The target was a bacterial VOC family protein.

Target sequence: MSEGFDSQIIFFHTDDLELVHRFYGGVLGLPLALDQDVFRIYRTSPSAYLGFCTTTSPEFSAGAMITLVTDDVDGVAEKLTAAGAPCEKMPSPNPGFSIYNCFFRDPEGRMIEIQRFDDPGWDMSGR

Starting minibinder sequence: SKYSVNFLITPRTDDDGDTYYRVVAAVKDEDDPYNTRTVYSLEAATEEEAEELVAEIEEAADAL

Here is the predicted structure of the unmutated complex.
């Protein structure tokens, strides 16, 4: 009867949970969903989360990129700019993928993509 | 200069459907992207005016 899972968490390693909180909870405004001292989990959407854990190895997070999907790409980019986050790509179209996106770095160097899909095939049902 | 300017100019649409430009600029230490000294949030009627605002902020930051 039921298909799929109730939610998804992507976990990353962090050396500094307070720095994570200042950026993900503060600058990006993501609600704190759970704090168990050695990790914190932030809600990105109704059924999706980012987790940050100190007891993992640094390689645990290597090579991953966070993509946050929103209609207000420019507004998020303005918040990140005001906070001093390094910008790798200013908000602009990428017609090859039918998106409008930007790239920033978080305080520990994680790549963060903020994007809107312009492809009508994008499934918005989980919003 | 010991300071750099992190900025963004974005086009916006007002209630009448006319385009204006939002300018966000953060003056920061060159070596620490999260050590922001001053943040500007301004609006301009044209892209040229927005670019002039950024240039003025950059010149002021160079004087620090």
């Amino acid at each position: 009867m039921s298909e799929g899972f109730d939610s998804q968490i992507i976990f990353f390693h962090t050396d500094d949970l307070e720095l994570v909180h200042r950026f993900y909870g503060g600058v990006l405004g993501l609600p704190l969903a759970l704090d168990q001292d050695v990790f914190r989990i932030y809600r990105t959407s109704p059924s999706a989360y980012l987790g940050f854990c100190t007891t993992t190895s640094p390689e645990f997070s290597a090579g991953a990129m966070i993509t946050l999907v929103t209609d207000d790409v420019d507004g998020v980019a303005e918040k990140l700019t005001a906070a001093g986050a390094p910008c790798e790509k200013m908000p602009s179209p990428n017609p090859g993928f039918s998106i409008y996106n930007c790239f920033f770095r978080d305080p520990e160097g994680r790549m963060i993509e903020i994007q809107r899909f312009d492809d009508p095939g994008w499934d918005m049902s989980g919003r | 200069s010991k300071y750099s300017v992190n900025f963004l100019i974005t086009p916006r649409t007002d209630d009448d459907g006319d385009t204006y430009y939002r300018v966000v600029a953060a003056v920061k230490d060159e070596d620490d992207p999260y050590n922001t000294r001053t943040v500007y949030s301004l609006e301009a009627a044209t892209e040229e005016e927005a670019e002039e605002l950024v240039a003025e902020i950059e010149e002021a930051a160079d004087a620090l």

All structures and binding effects described here were computed, and only experiments could confirm them.

The first variant changed binder valine 24 to threonine and valine 39 to tryptophan, and it was far less likely to bind, by the model, than the starting design. Both valines had rested against target Ala82, with Val24 also meeting target Glu78 and Thr81. The variant could not be placed reliably, so the cause is uncertain, but a hydroxyl or a bulky ring may have fitted poorly against this helix.

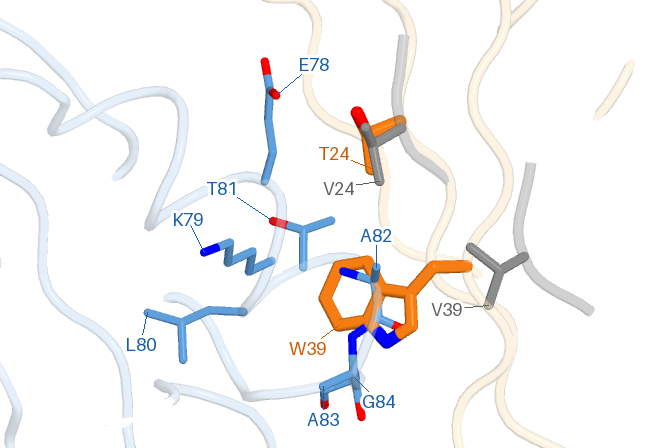
Valine 24 to threonine and valine 39 to tryptophan, overlaid on the starting pose near target Glu78, Thr81 and Ala82, with old side chains gray, new ones orange and target residues blue. Each close-up shows one of several predicted models, with close polar atoms joined by dashes; some don't hold up in repeat predictions, and the text doesn't count them.

With threonine 36 to valine and aspartate 62 to alanine, predicted affinity increased greatly, and this variant became the incumbent. Binder residue 36 only grazed target Ala82, Ala83 and Gly84 before and after, while residue 62, in the binder's helix, had no lasting contact. A nonpolar valine may suit that alanine-rich patch, but the contacts did not explain so large a gain.

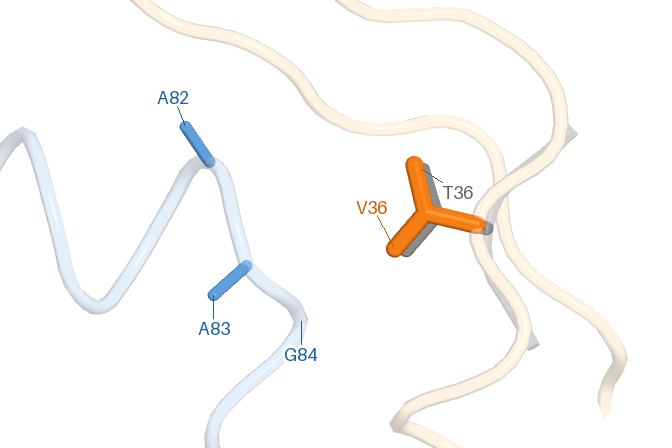
Threonine 36 to valine beside target Ala82, Ala83 and Gly84.

Mutating proline 11 to lysine and arginine 12 to glutamine left predicted affinity about the same, and the incumbent stayed. Binder residue 12 traded a salt bridge with target Glu78 for a hydrogen bond to target Asp74, which residue 11 no longer brushed. Binder Thr10 lost its hydrogen bond to Glu78 but reached target Pro91, and binder Pro33 and Tyr34 left target Pro86. The new contacts may have offset the losses.

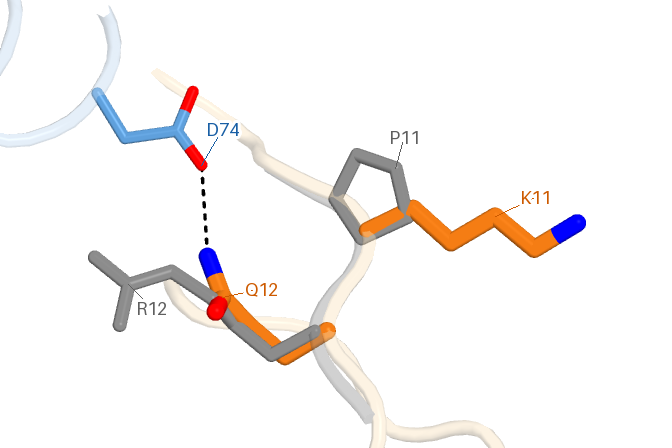
Arginine 12 to glutamine and proline 11 to lysine near target Asp74, with the old binder overlaid on the new pose.

Proline 11 to aspartate, arginine 22 to alanine and tyrosine 34 to glutamate together were expected to hurt binding badly. Binder Arg22 had formed a salt bridge with target Glu78. Binder Tyr34 had nestled among target Phe23, Ala85, Pro86, Asp106 and Pro107 while hydrogen bonding to the backbone of target Arg105. No dependable pose emerged, plausibly because the variant gave up both the bridge and the ring while adding negative charge near target aspartates.

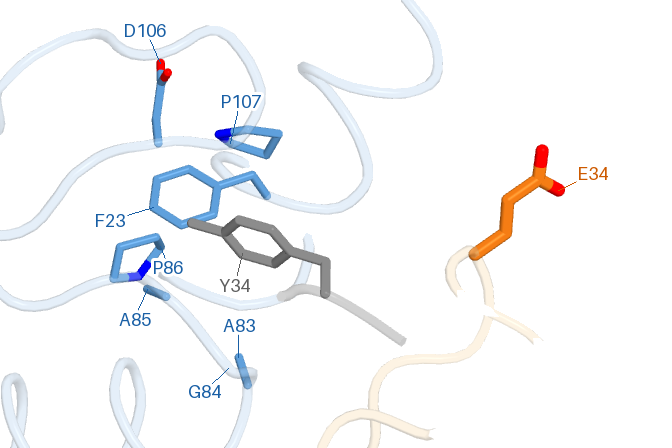
Tyrosine 34 to glutamate, overlaid on the incumbent's pose near target Phe23, Pro86, Asp106 and Pro107.

A variant combining leucine 8 to tyrosine, arginine 22 to serine and proline 33 to serine scored far below the incumbent. Binder Leu8 had lain against target Ala77, Glu78, Thr81, Met90 and Pro91, and binder Pro33 against target Pro86. The model found no convincing arrangement for the new complex. Serine cannot replace Arg22's salt bridge, which may have mattered, although the three effects could not be separated.

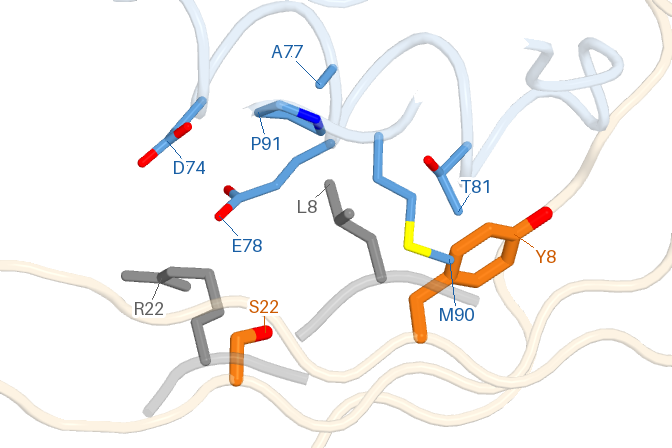
Leucine 8 to tyrosine and arginine 22 to serine, overlaid on the incumbent's pose near target Glu78, Thr81, Met90 and Pro91.

Asparagine 6 to glutamine, aspartate 18 to asparagine and serine 41 to tyrosine made the modelled interaction stronger, and all three were carried forward. Binder Asn6 had hydrogen bonded to the backbone of target Thr81 and Ala85, whereas Gln6 bonded only to Ala85. Binder Tyr41 came into light contact with target Ala82, and residue 18 still had no steady partner. The longer glutamine may have made one bond with better geometry, though the gain could not be assigned to it alone.

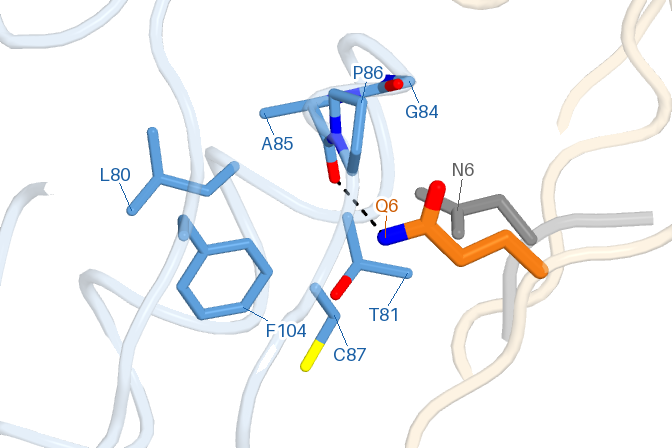
Asparagine 6 to glutamine near target Thr81, Gly84 and Ala85.

After phenylalanine 7 to tyrosine and aspartate 31 to glutamate, predicted affinity increased, giving a new incumbent. Either ring at binder position 7 merely skimmed target Thr81 and Met90, and neither acid at position 31 held on to the target. The contacts offered no explanation.

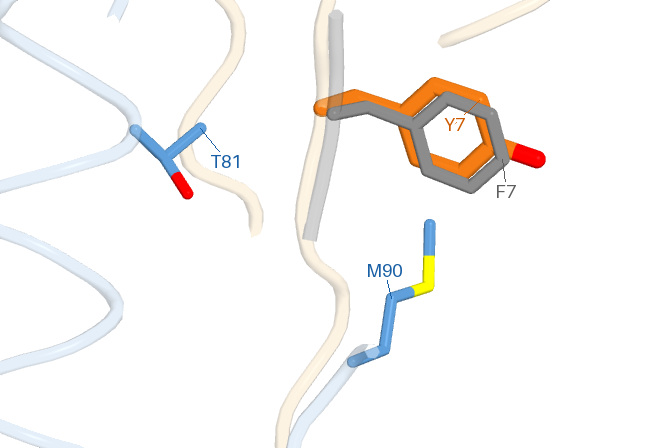
Phenylalanine 7 to tyrosine beside target Thr81 and Met90.

Changing glutamine 6 to asparagine, lysine 28 to arginine and valine 36 to threonine made the modelled interaction much weaker. Binder Asn6 recovered its bond to the backbone of target Thr81 and touched target Gly84. Binder Arg28, like the incumbent's Lys28, lay against Gly84 and bonded to its backbone. Binder Val36 had by now settled against target Ala83, which Thr36 only grazed. That looser fit may have contributed, and the extra contacts at position 6 did not rescue the variant.

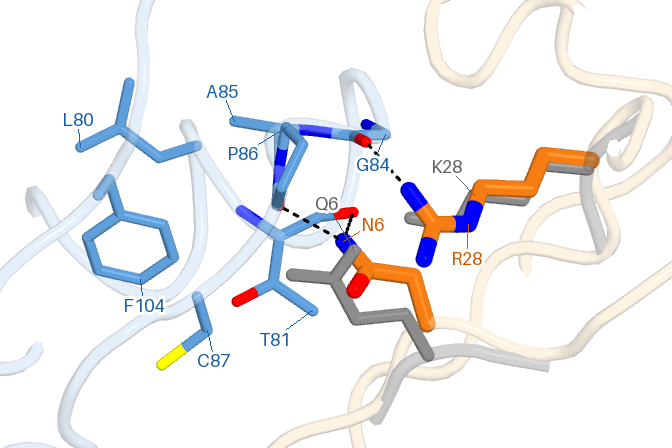
Glutamine 6 to asparagine and lysine 28 to arginine near target Thr81, Gly84 and Ala85.

Pairing glutamine 6 to asparagine with threonine 10 to valine left the design far less likely to bind, by the model. Binder Thr10 had sat against target Asp74 and hydrogen bonded to target Glu78. Valine has a similar shape but no hydroxyl to offer these acids. That is a possible cause, but the pose was unreliable and the shortening at position 6 could also have been responsible.

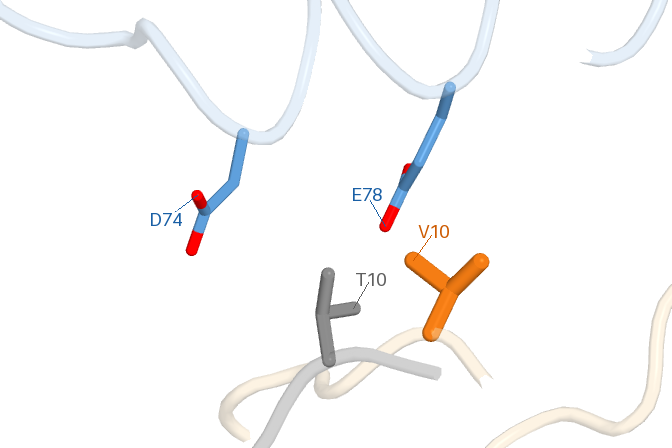
Threonine 10 to valine, overlaid on the incumbent's pose near target Asp74 and Glu78.

With arginine 12 to lysine and valine 36 to leucine, predicted affinity decreased. Binder Lys12 kept the salt bridge to target Glu78, and binder Leu36 still met target Ala83. Target Ala82, however, lost contact with binder Ala26 and pressed against binder Tyr41, suggesting a less favorable seating on the helix.

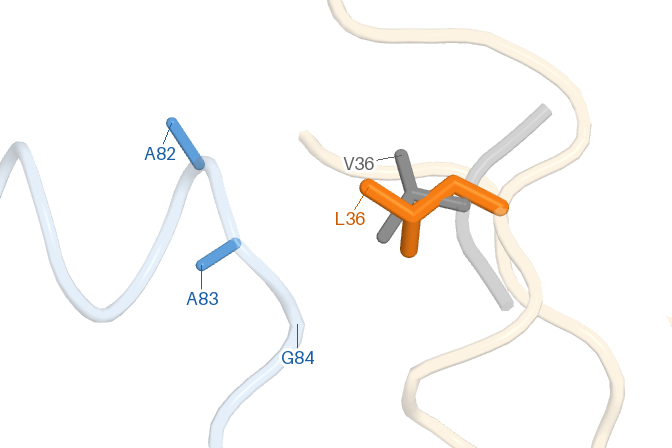
Valine 36 to leucine beside target Ala82, Ala83 and Gly84.

The variant carrying glutamine 6 to asparagine and tyrosine 34 to asparagine scored far below the incumbent. Binder Asn6 again contacted target Thr81, Gly84 and Ala85. Binder Asn34 only brushed target Leu19 and Pro107, losing the ring's broad contacts and its bond to target Arg105, and binder Pro33 came away from target Pro86. A small amide probably could not cover this largely nonpolar patch, although position 6 may have shared the blame.

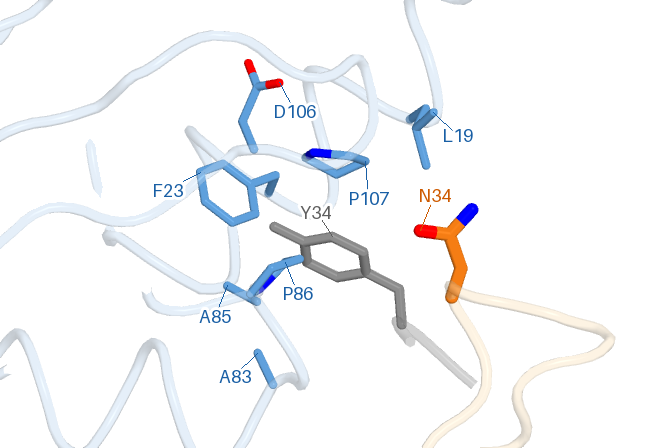
Tyrosine 34 to asparagine near target Leu19, Phe23, Pro86 and Pro107.

Lysine 2 to arginine, glutamine 6 to asparagine and tyrosine 41 to arginine sharply decreased predicted affinity. Binder residue 2 still had no steady partner, residue 41 still skimmed target Ala82, and Asn6 bonded to the backbone of target Thr81 and Ala85. Binder Tyr34 gained target Gly84 while binder Pro33 lost target Pro86. These modest shifts explained little, but every return to Asn6 had accompanied a large drop, which suggests a preference for glutamine.

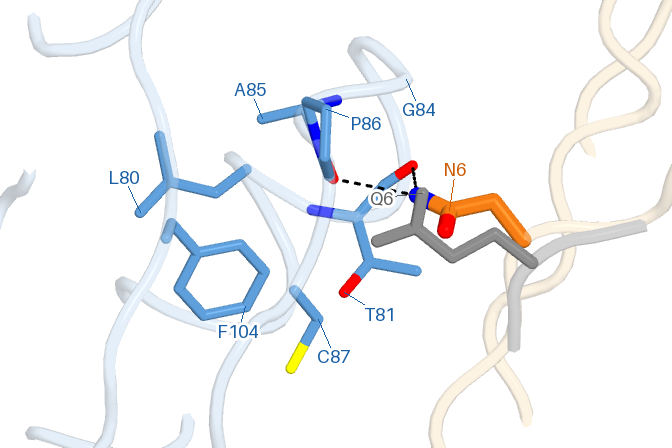
Glutamine 6 to asparagine near target Thr81, Ala85 and Pro86.

Leucine 8 to lysine with valine 24 to isoleucine was expected to hurt binding severely. Both original binder residues had pressed against target Glu78 and Thr81 in the middle of the interface. With no trustworthy pose, the explanation is tentative: lysine may have buried a charge, and isoleucine may have crowded the helix.

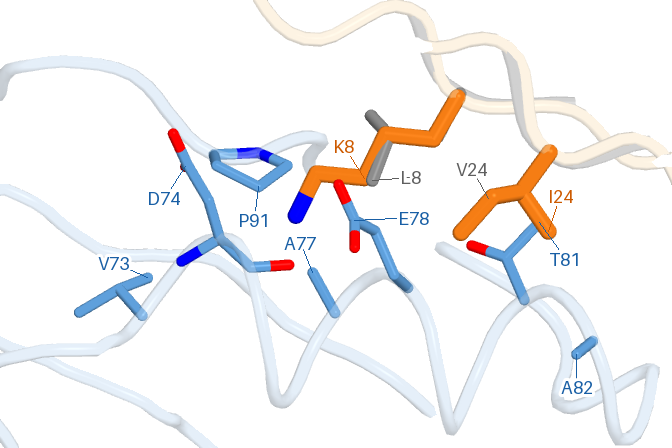
Leucine 8 to lysine and valine 24 to isoleucine, overlaid on the incumbent's pose near target Ala77, Glu78, Thr81 and Ala82.

Mutating glutamine 6 to lysine and alanine 26 to lysine gave a design much less likely to bind, by the model. Binder Gln6 had bonded to the backbone of target Ala85, and the methyl of binder Ala26 had met target Ala82. The variant's placement was uncertain, perhaps because a long charged chain had little room where two alanines had touched.

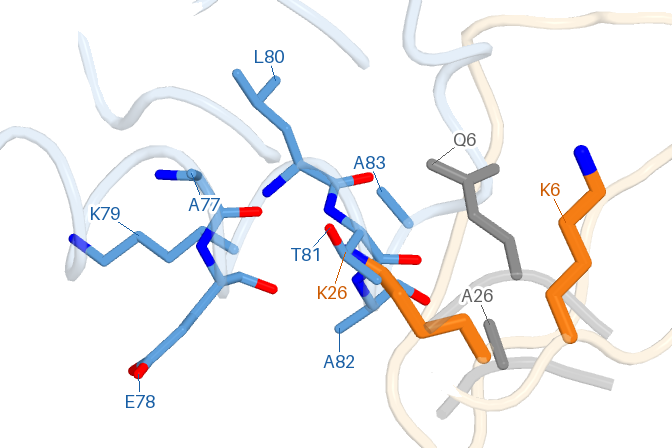
Glutamine 6 to lysine and alanine 26 to lysine, overlaid on the incumbent's pose near target Thr81, Ala82 and Ala83.

With leucine 8 to tyrosine and valine 39 to methionine, the modelled interaction got weaker. Binder Tyr8 kept target Met90 and Pro91 and bonded to the backbone of target Glu78, but lost leucine's packing along the helix. Binder Met39 reached target Thr81 as well as Ala82, while binder Gln6 and Tyr34 added contacts with target loops. Against that, binder Thr10 lost target Asp74 and Glu78, and binder Val24 lost Ala82. The losses along the helix seem to have outweighed the gains.

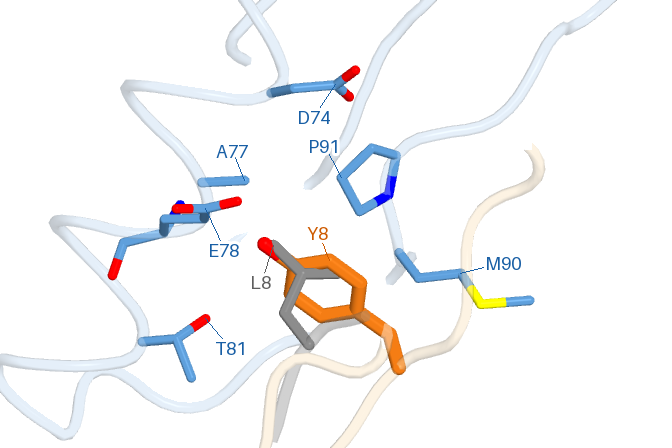
Leucine 8 to tyrosine among target Ala77, Glu78, Thr81, Met90 and Pro91.

Leucine 8 to methionine, proline 33 to asparagine and valine 36 to phenylalanine brought a large decrease in predicted affinity. Binder Met8 picked up target Asp74 but let go of target Thr81 and Met90. Binder Asn33 and Phe36 kept target Pro86 and Ala83, respectively, and binder Tyr41 settled onto target Ala82. Branched leucine may have filled its site better, though either loop mutation could have carried a cost.

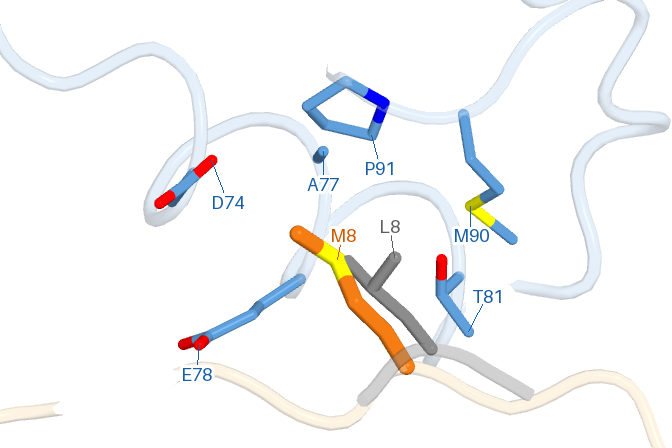
Leucine 8 to methionine among target Asp74, Thr81, Met90 and Pro91.

A variant with arginine 12 to histidine, lysine 28 to tyrosine and tyrosine 41 to leucine scored far below the incumbent. Binder His12 made a hydrogen bond to target Glu78 in place of the salt bridge. Binder Tyr28 lost both the packing and the backbone bond at target Gly84, and binder Leu41 made no lasting contact. Elsewhere, binder Gln6 and Tyr34 gained target Cys87 and Gly84, respectively, while binder Leu8 lost target Met90. Since Arg12 had earlier been replaced at no net cost, the loss at position 28 was a likelier contributor.

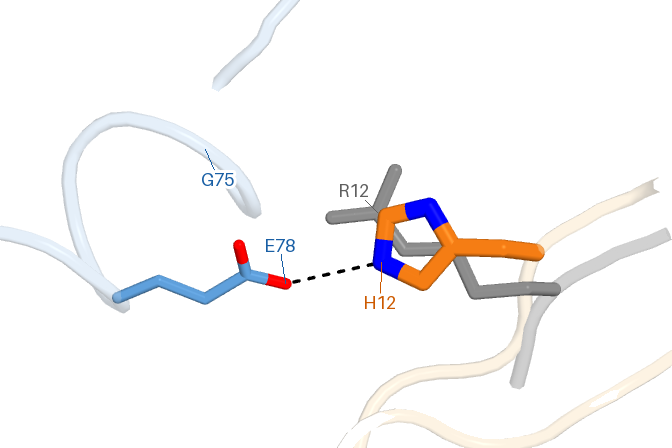
Arginine 12 to histidine near target Gly75 and Glu78.

The best design overall was the seventh variant, which scored far above the start. It carried asparagine 6 to glutamine, phenylalanine 7 to tyrosine, aspartate 18 to asparagine, aspartate 31 to glutamate, threonine 36 to valine, serine 41 to tyrosine and aspartate 62 to alanine, and its interface was predicted with confidence.

Final sequence: SKYSVQYLITPRTDDDGNTYYRVVAAVKDEEDPYNVRTVYYLEAATEEEAEELVAEIEEAAAAL

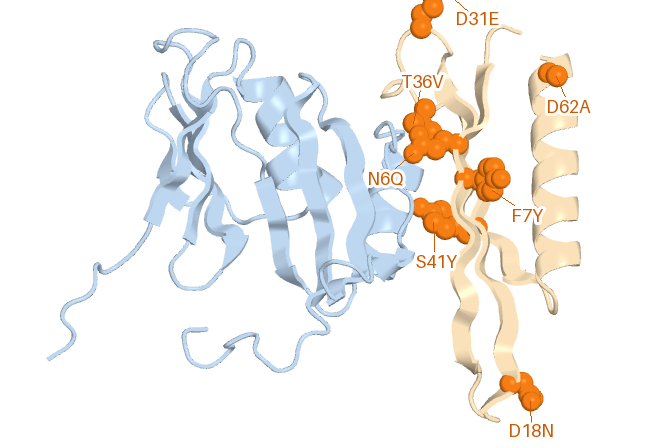
The final complex, with the target pale blue, the binder pale orange and side chains that differ from the start shown as orange spheres.

The predictions favored a binder whose strands covered the target helix from Asp74 to Ala83 with modestly sized nonpolar side chains: Leu8, Val24, Ala26 and Val39. Beside these, they favored polar partners for target Glu78, namely the hydroxyl of binder Thr10 and the positive charges of binder Arg22 and Arg12, of which Arg12 appeared more replaceable. Past the helix, binder Gln6 and Lys28 supplied long hydrogen bond donors to the backbone of target Ala85 and Gly84. In the binder's loop, Pro33 and the aromatic Tyr34 covered the patch around target Pro86 and Pro107, while a compact Val36 met target Ala83.

The predictions disfavored variants that put bulk or charge into the nonpolar strand positions, shortened Gln6, removed the Tyr34 ring or the Arg22 charge, or made residue 36 polar or larger. Because every variant carried several mutations, each of these preferences remained an inference.